Nanobody substitutions against an RrF2 family transcriptional regulator

The target is an RrF2 family transcriptional regulator from uncultured Secundilactobacillus sp.

Target sequence: MLFINATNIGLHVMTYFVQQHQQSNVTIQTLASRFQVSPTYLAKILARLVKADLIVSVTGVNGGYRLSQAAETLTFTQVITALEGQPTFQDTLDDATSYCTIADTVLQAEAQMWQALSKKRLIDLNTI

Starting nanobody, numbered sequentially along the chain: EVQLVESGGGLVQAGGSLRLSCVASGIKKPPFIMAWYRQPPGNERDWVATIVARSTDYADSVKGRFTVSRDNAKNTLYLQMNSLEPEDTATYYCWDDIRRIWGQGTLVTVSS

Predicted starting complex, target first:
Amino acid sequence: MLFINATNIGLHVMTYFVQQHQQSNVTIQTLASRFQVSPTYLAKILARLVKADLIVSVTGVNGGYRLSQAAETLTFTQVITALEGQPTFQDTLDDATSYCTIADTVLQAEAQMWQALSKKRLIDLNTI
Amino acid sequence: EVQLVESGGGLVQAGGSLRLSCVASGIKKPPFIMAWYRQPPGNERDWVATIVARSTDYADSVKGRFTVSRDNAKNTLYLQMNSLEPEDTATYYCWDDIRRIWGQGTLVTVSS
């Protein structure tokens, strides 16, 4: 698997928010039930999404979570990096020279993957 | 606090060239995915170019005329614009995709 399991769950959660066009808050209990994950594990994922300012946590009787950003602006890269962290490219080491053609080949392939994902908005997903 | 500051805009004759710069400040790691967008007068903001490491991609309308590059040591993103046309008139913005931060914009006006 290219990404960790938490990233897959985070992408599904964010897609849920984007596709439902919700203006009301969604509780962690609702999300945990929908995605069949423990609320404790899900809370860790949601906290990272909150830290990245992709969702907000709202306290109170009608509290829960909702999008922090306009739904049509959210991309795969923003969600993935919130959960995986920013990738450590060696492009700063390669700015002036290339020292290894194997590493450079892998870096270029990875960069092309990020190019594609940065243009893929969650709202653009086709339902099957 | 992370800020993006664009510069290099101005008035240029059709067929001319400009180079825009975008300096990122307040960051500890170089920006990962950076892009240029532009907003023509009275229109929505349009994608122009994206750079990830040395990988670049461009909107069809600017391919062959515009080149995006970056200098990670200076945390600076560049847009070299050649063979400018009046339709390139817009406010140009740099974008840090992961931090979701816009610069303030720099106006480019291309006269006939």

All structures and binding effects here are computed, and would need experiments to confirm them.

The first variant is p.Phe32Leu + p.Arg100Gly. In the binder's CDR1, Phe32 rests against target Thr81, Gln86, Pro87, Phe89 and Trp114, while Arg100 in CDR3 hydrogen-bonds to target Gln69, Thr73 and Gln78. The variant is predicted to bind worse than the starting design, which remains the incumbent. The pose shifts, Leu32 reaches only target Pro87, Phe89 and Gln90, and Gly100 makes almost no contact. Either smaller residue could be responsible.

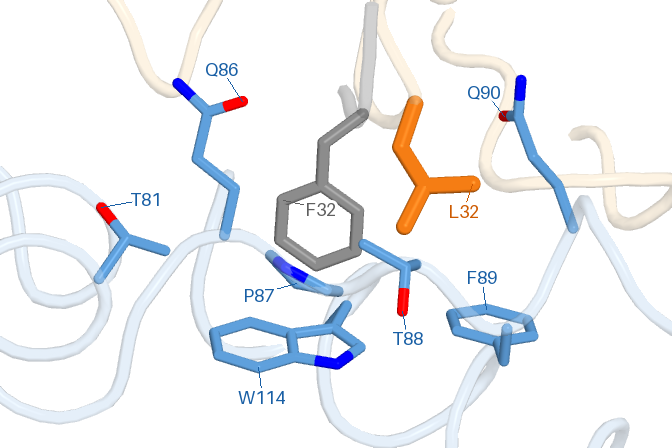
Substitution p.Phe32Leu, with the old side chain gray, the new one orange, and target residues including Pro87, Phe89 and Trp114 blue. Dashes in these pictures mark polar contacts in a single prediction; the discussion ignores those that don't recur across predictions.

The variant p.Ile98Gly + p.Arg99Asn alters CDR3, where binder Ile98 lies against target Thr77 and Thr81 and binder Arg99 has no lasting contact. It is expected to reduce affinity. Gly98 only grazes target Gln86, Asn99 finds no partner, and binder Arg100 rearranges its hydrogen bonds. Glycine may both remove packing and loosen the loop.

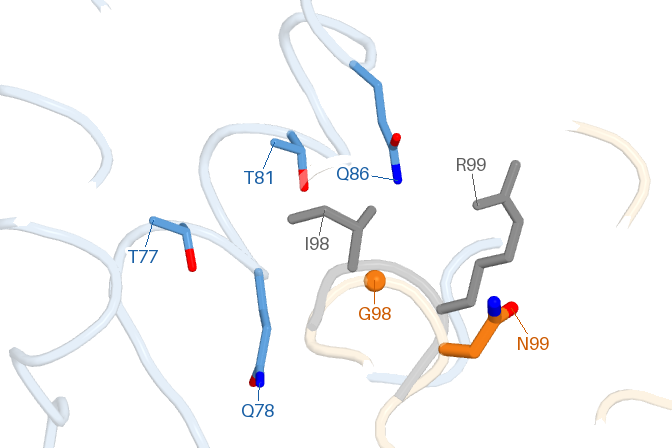
Substitutions p.Ile98Gly + p.Arg99Asn beside target Thr77, Gln78, Thr81 and Gln86.

In CDR2, p.Thr50Asp replaces a threonine that touches target Gln115 and shares a backbone hydrogen bond with it. This substitution is expected to enhance affinity, and the variant becomes the incumbent. Asp50 hydrogen-bonds to target Gln115 and adds a salt bridge to target Lys119, a helical turn away. The charge pairing probably outweighs the packing lost at binder Ile33 and Ile98.

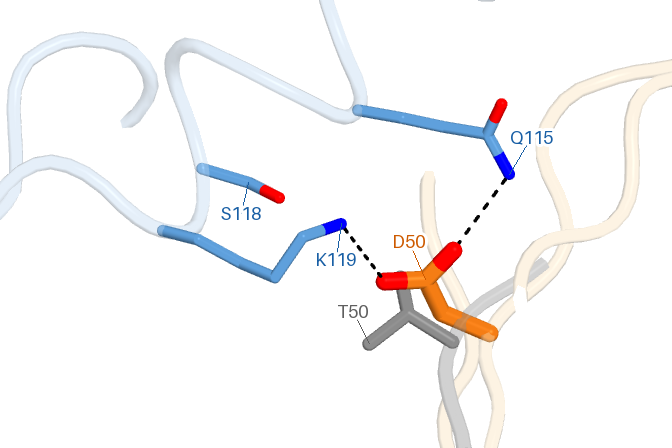
Substitution p.Thr50Asp with target Gln115, Ser118 and Lys119.

Next is p.Ile51Tyr + p.Ile98His + p.Arg100Ser. Binder Ile51 brushes target Gln115, Ile98 contacts target Thr81 and Gln86, and Arg100 bonds to target Gln69, Thr73 and Gln78. The variant is predicted to bind far worse than the incumbent. It cannot be placed reliably on the target, so no new contacts are available to explain the loss.

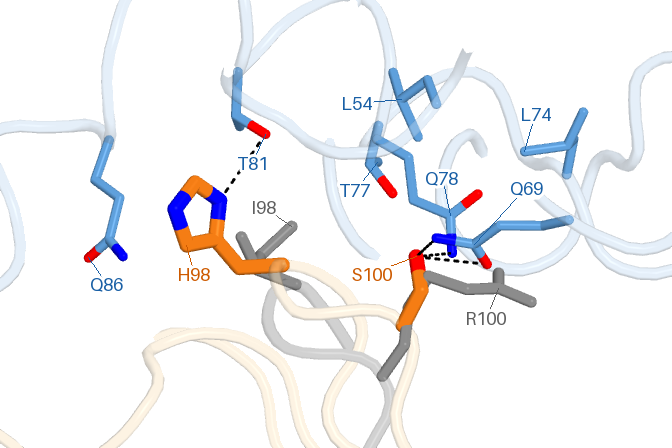
Substitutions p.Ile98His + p.Arg100Ser with target Gln69, Gln78, Thr81 and Gln86.

With p.Asp50Tyr + p.Ile98Leu, the binder exchanges the aspartate paired with target Gln115 and Lys119 and the isoleucine against target Thr81 and Gln86. The pair is expected to reduce affinity greatly. No dependable pose emerges, though a bulky, neutral tyrosine could not keep the salt bridge.

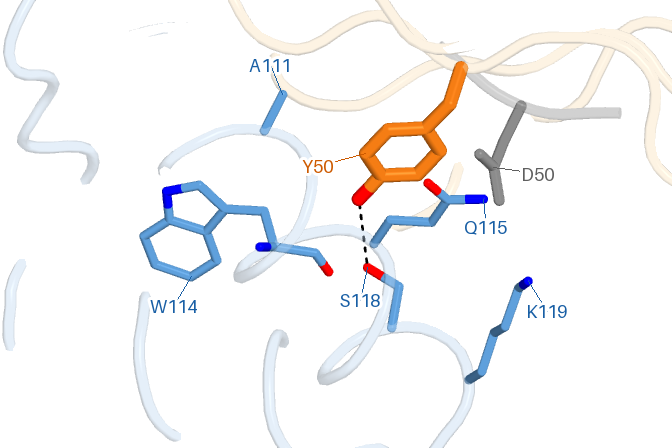
Substitution p.Asp50Tyr near target Trp114, Gln115 and Lys119.

The variant p.Pro31Asn + p.Arg54Tyr + p.Ser55Val spans CDR1 and CDR2. In the incumbent, Pro31 has no stable contact, Arg54 leans on target Leu93, and Ser55 hydrogen-bonds to target Gln115. Predicted binding is much worse. Asn31 skims target Gln86, Tyr54 contacts target Leu93 and Gln108, and Val55 sits against target Ala111, Gln112 and Gln115 without hydrogen bonding. The added packing may be a poor trade for serine's polar contacts.

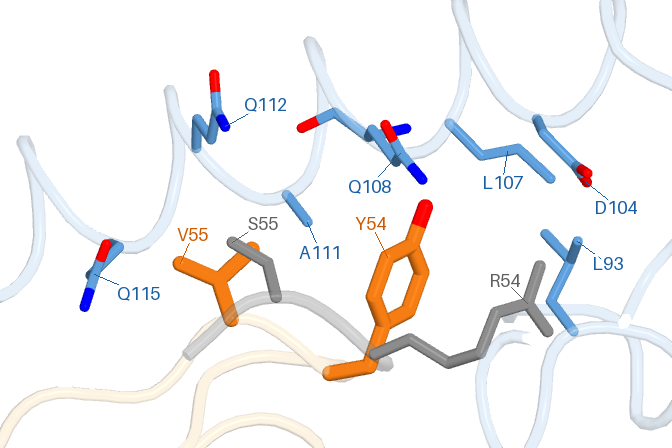
Substitutions p.Arg54Tyr + p.Ser55Val with target Leu93, Gln108 and Gln115.

In p.Ile33Tyr + p.Asp50Gln, the outgoing binder residues are Ile33, against target Thr77, and Asp50, bonded to target Gln115 and Lys119. This variant is predicted to bind far worse. Tyr33 meets target Ser118, and Gln50 hydrogen-bonds to target Gln115 and Ser118. Target Lys119 loses both that salt bridge and its packing with binder Trp47, which plausibly contributes.

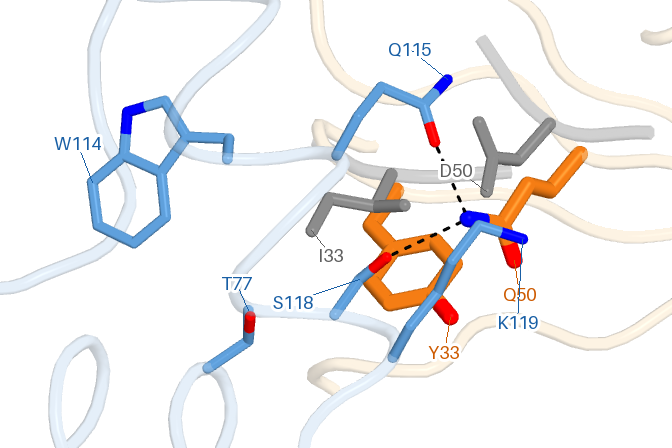
Substitutions p.Ile33Tyr + p.Asp50Gln with target Thr77, Gln115, Ser118 and Lys119.

The pair p.Ile33Ser + p.Asp97Tyr changes the same isoleucine and a CDR3 aspartate that has a backbone hydrogen bond with target Gln78. It is expected to reduce affinity sharply. The binder adopts a different pose, with Tyr97 on target Ala111, Trp114 and Gln115 and Ser33 hardly engaged. The large ring may not fit the original arrangement.

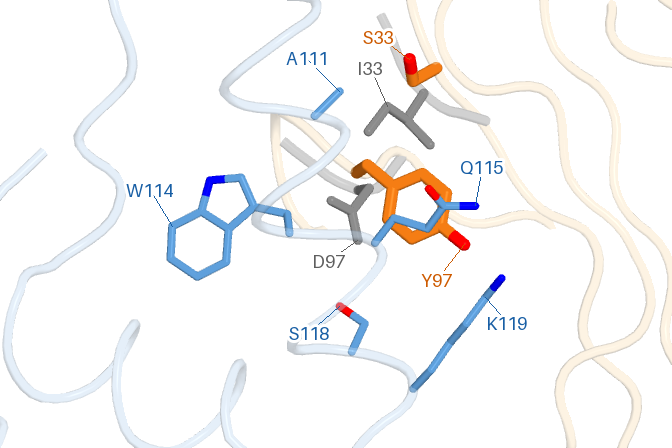
Substitutions p.Ile33Ser + p.Asp97Tyr near target Ala111, Trp114 and Gln115, with the old binder laid onto the new pose.

On its own, p.Asp50Asn swaps the carboxylate facing target Gln115 and Lys119 for an amide of similar size. The variant is predicted to bind worse. Asn50 keeps the hydrogen bond to target Gln115 but lacks the salt bridge, which suggests that the negative charge itself matters here.

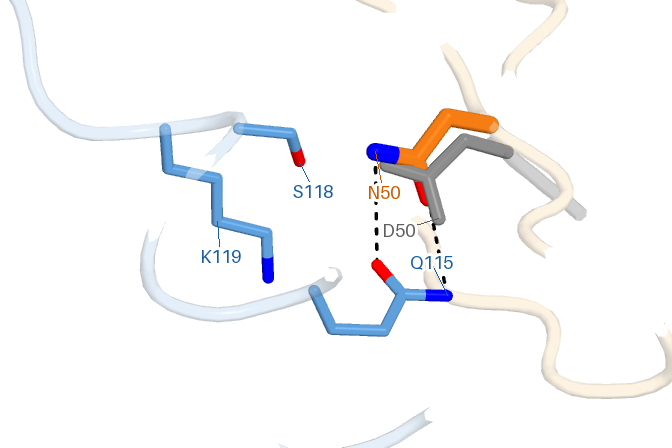
Substitution p.Asp50Asn beside target Gln115, Ser118 and Lys119.

In p.Ala53Arg + p.Ile98Val, the CDR2 alanine being replaced touches target Phe89, and the isoleucine touches target Thr81 and Gln86. The variant is predicted to bind better, and both substitutions are carried forward. Arg53 stretches along target Phe89 and Leu107 to form a salt bridge with target Asp104, while Val98 retains only target Gln86. Arginine's reach is a plausible source of the gain, but neither change is tested alone.

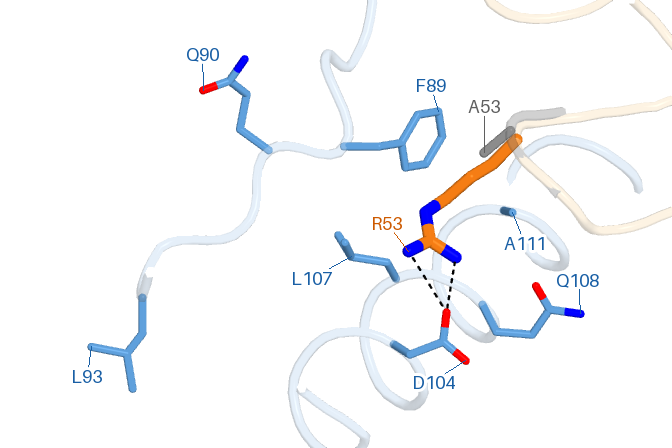
Substitution p.Ala53Arg with target Phe89, Asp104 and Leu107.

The neighboring positions change in p.Arg54Gln + p.Ser55Asp. Binder Arg54 now forms a salt bridge with target Asp104, and Ser55 bonds to target Gln115. Together the substitutions are expected to reduce affinity. Gln54 has no consistent partner, while Asp55 bonds to target Gln108 and keeps only the backbone bond with target Gln115. A more negative loop probably suits the surface around target Asp104 less well.

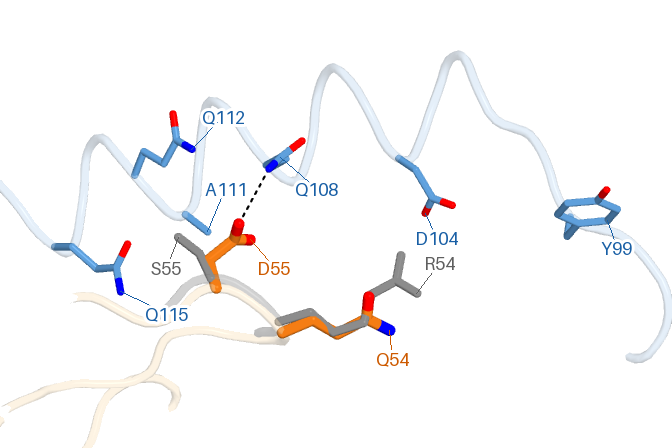
Substitutions p.Arg54Gln + p.Ser55Asp with target Asp104, Gln108 and Gln115.

The variant p.Ser55Tyr + p.Val98Asn + p.Arg100Leu replaces the serine bonded to target Gln115, the valine on target Gln86, and the arginine lying along target Gln69 and Gln78. It is predicted to bind much worse. Tyr55 spreads over the target helix from Asp104 to Ala111, Asn98 is unengaged, and Leu100 contacts target Leu54, Gln69 and Gln78. The pose shifts and binder Phe32 and Val52 leave target Phe89, perhaps costing more than the new contacts supply.

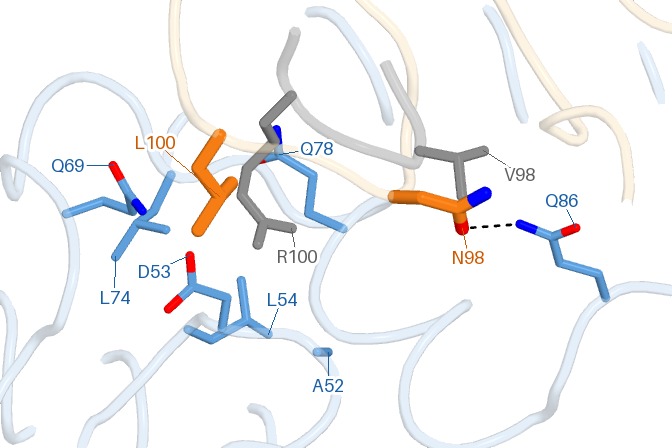
Substitutions p.Val98Asn + p.Arg100Leu near target Leu54, Gln69, Gln78 and Gln86.

Before p.Ile33Ser + p.Asp50Gln + p.Arg54Tyr, binder Ile33 makes only glancing contact, while Asp50 and Arg54 form salt bridges with target Lys119 and Asp104, respectively. The combination is expected to reduce affinity. Ser33 stays peripheral, Gln50 hydrogen-bonds to target Ser118 and Lys119, and Tyr54 rests on target Phe89. Binder Arg53 also turns from target Asp104 to target Glu110. These contacts apparently do not make up for the original charge pairs.

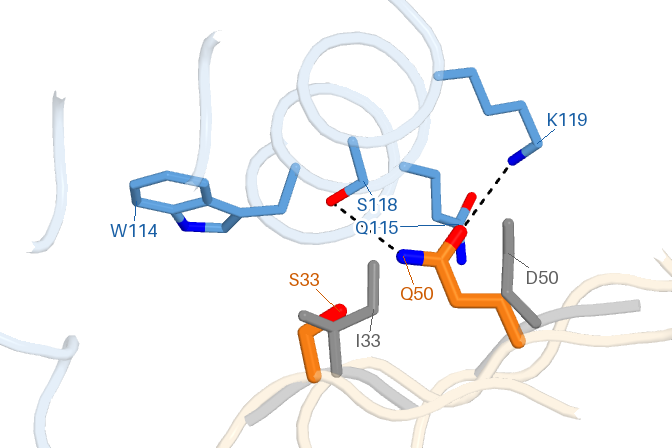
Substitutions p.Ile33Ser + p.Asp50Gln with target Gln115, Ser118 and Lys119.

Each CDR changes in p.Lys29Ser + p.Arg53Tyr + p.Asp97Glu. Binder Lys29 grazes target Gln86, Arg53 engages target Phe89, Asp104 and Leu107, and Asp97 has its backbone bond with target Gln78. The set is expected to enhance affinity and gives the new incumbent. Tyr53 keeps arginine's partners, now hydrogen-bonding to target Asp104, and adds target Gln108. Glu97 retains the backbone bond, gains a hydrogen bond to target Thr75, and lies against target Thr77, Gln78 and Ser118. Ser29 makes no lasting contact, so the broad ring and longer acid are the likelier contributors, though their effects are not separated.

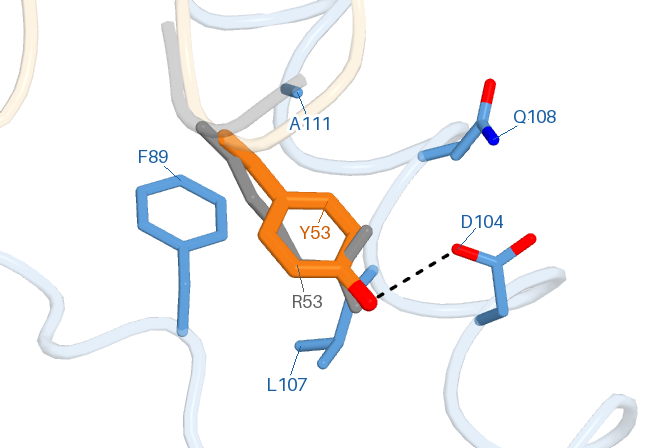
Substitution p.Arg53Tyr with target Phe89, Asp104, Leu107 and Gln108.

The variant p.Phe32Met + p.Ile33Val + p.Tyr53Arg replaces the phenylalanine in the patch around target Pro87 and Trp114, the lightly engaged isoleucine, and the tyrosine bonded to target Asp104. Predicted affinity is essentially unchanged, and the incumbent stays. Met32 covers target Pro87, Phe89 and Trp114 and makes a backbone bond with target Gln86, Val33 remains marginal, and Arg53 regains its salt bridge. The replacements seem to do similar jobs, although opposing effects could cancel.

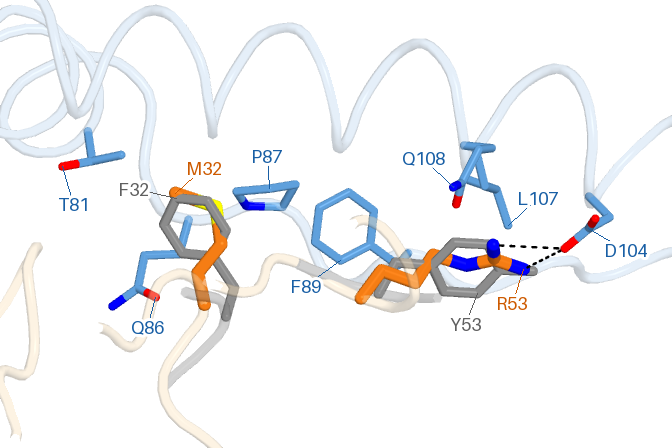
Substitutions p.Phe32Met + p.Tyr53Arg with target Pro87, Phe89, Asp104 and Leu107.

In p.Pro31Asp + p.Val52Leu + p.Arg54His, the outgoing proline brushes target Gln86, the valine fits among target Phe89, Ala111 and Gln115, and the arginine touches target Tyr99 and pairs with target Asp104. The variant is predicted to bind far worse. Its pose is uncertain, so crowding by leucine and loss of the positive charge are only possible explanations.

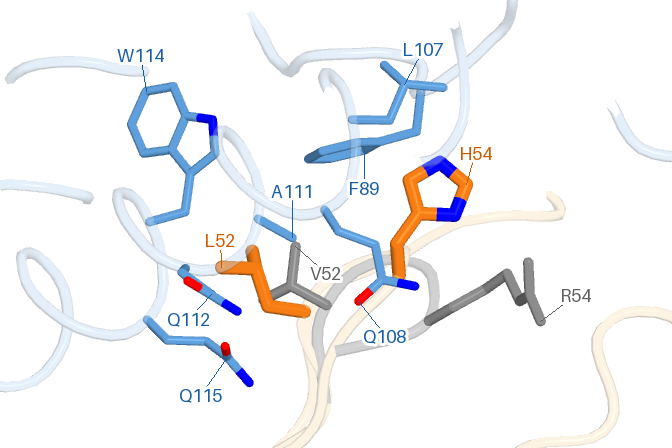
Substitutions p.Val52Leu + p.Arg54His near target Phe89, Ala111 and Gln115, with the variant laid onto the earlier design's pose.

Both binder residues replaced in p.Asp50Thr + p.Ser55Ala hydrogen-bond to target Gln115, and the aspartate also pairs with target Lys119. The change is expected to reduce affinity greatly. Thr50 and Ala55 scarcely reach the target helix, and binder Phe32 and Val52 lose target Phe89. The polar contacts may therefore also hold the nearby hydrophobic packing in place.

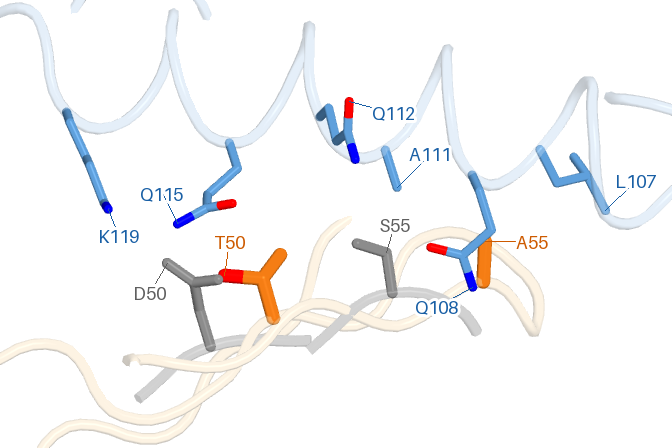
Substitutions p.Asp50Thr + p.Ser55Ala with target Ala111, Gln115 and Lys119.

The variant p.Pro31Ile + p.Ile33Met + p.Ile51Val alters binder residues with only faint contacts: Pro31 to target Gln86, Ile33 to target Trp114, Gln115 and Ser118, and Ile51 to target Gln115. It is predicted to bind much worse, and no reliable pose is found. The contacts do not explain this; these residues may help shape the loops.

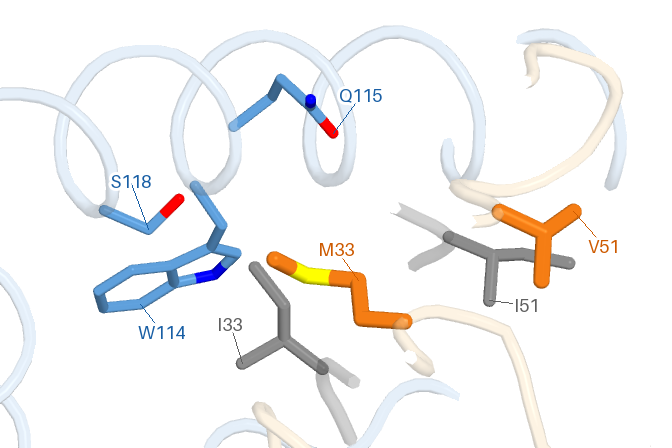
Substitutions p.Ile33Met + p.Ile51Val near target Trp114, Gln115 and Ser118.

The best design overall carries p.Lys29Ser + p.Thr50Asp + p.Ala53Tyr + p.Asp97Glu + p.Ile98Val. It has a confidently modelled interface and is predicted to bind far better than the starting nanobody.

Final sequence: EVQLVESGGGLVQAGGSLRLSCVASGIKSPPFIMAWYRQPPGNERDWVADIVYRSTDYADSVKGRFTVSRDNAKNTLYLQMNSLEPEDTATYYCWDEVRRIWGQGTLVTVSS

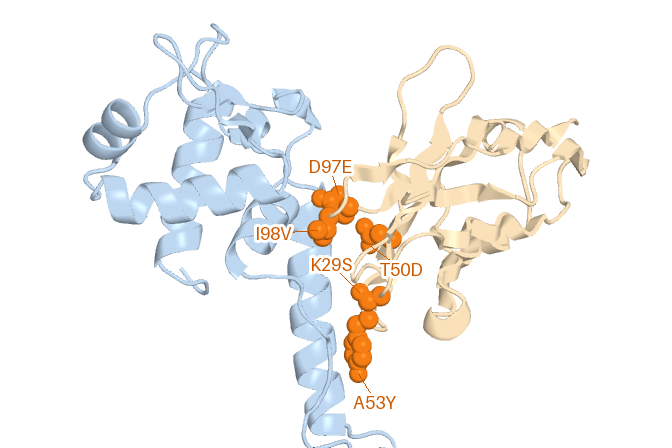
The final complex, with the target pale blue, the binder pale orange, and side chains that differ from the start as orange spheres.

The predictions favor a binder that covers the target's hydrophobic patch at Pro87, Phe89 and Trp114 and pairs with the charges around it. The clearest preference is for aspartate at binder position 50, opposite target Lys119, where it outperforms both threonine and asparagine in single substitutions. Binder Trp47 and Asp57 engage the same lysine, and binder Ser55 joins Asp50 in hydrogen bonding to target Gln115.

The other predicted preferences rest on combined substitutions and are less certain. In the binder, they point to a large hydrophobic residue at 32 (phenylalanine, or possibly methionine), a compact valine at 52, and tyrosine or arginine at 53 to span target Phe89, Leu107 and Asp104, with arginine at 54 facing that same acid. In CDR3 they favor glutamate at 97, a branched aliphatic residue at 98, and arginine at 100 for hydrogen bonds to target Gln69, Thr73 and Gln78. They weigh against removing the charges at binder positions 50, 54 and 100, replacing Ser55, adding bulk that moves the pose, and assuming that Pro31 and Ile51 are free to change because they make little contact.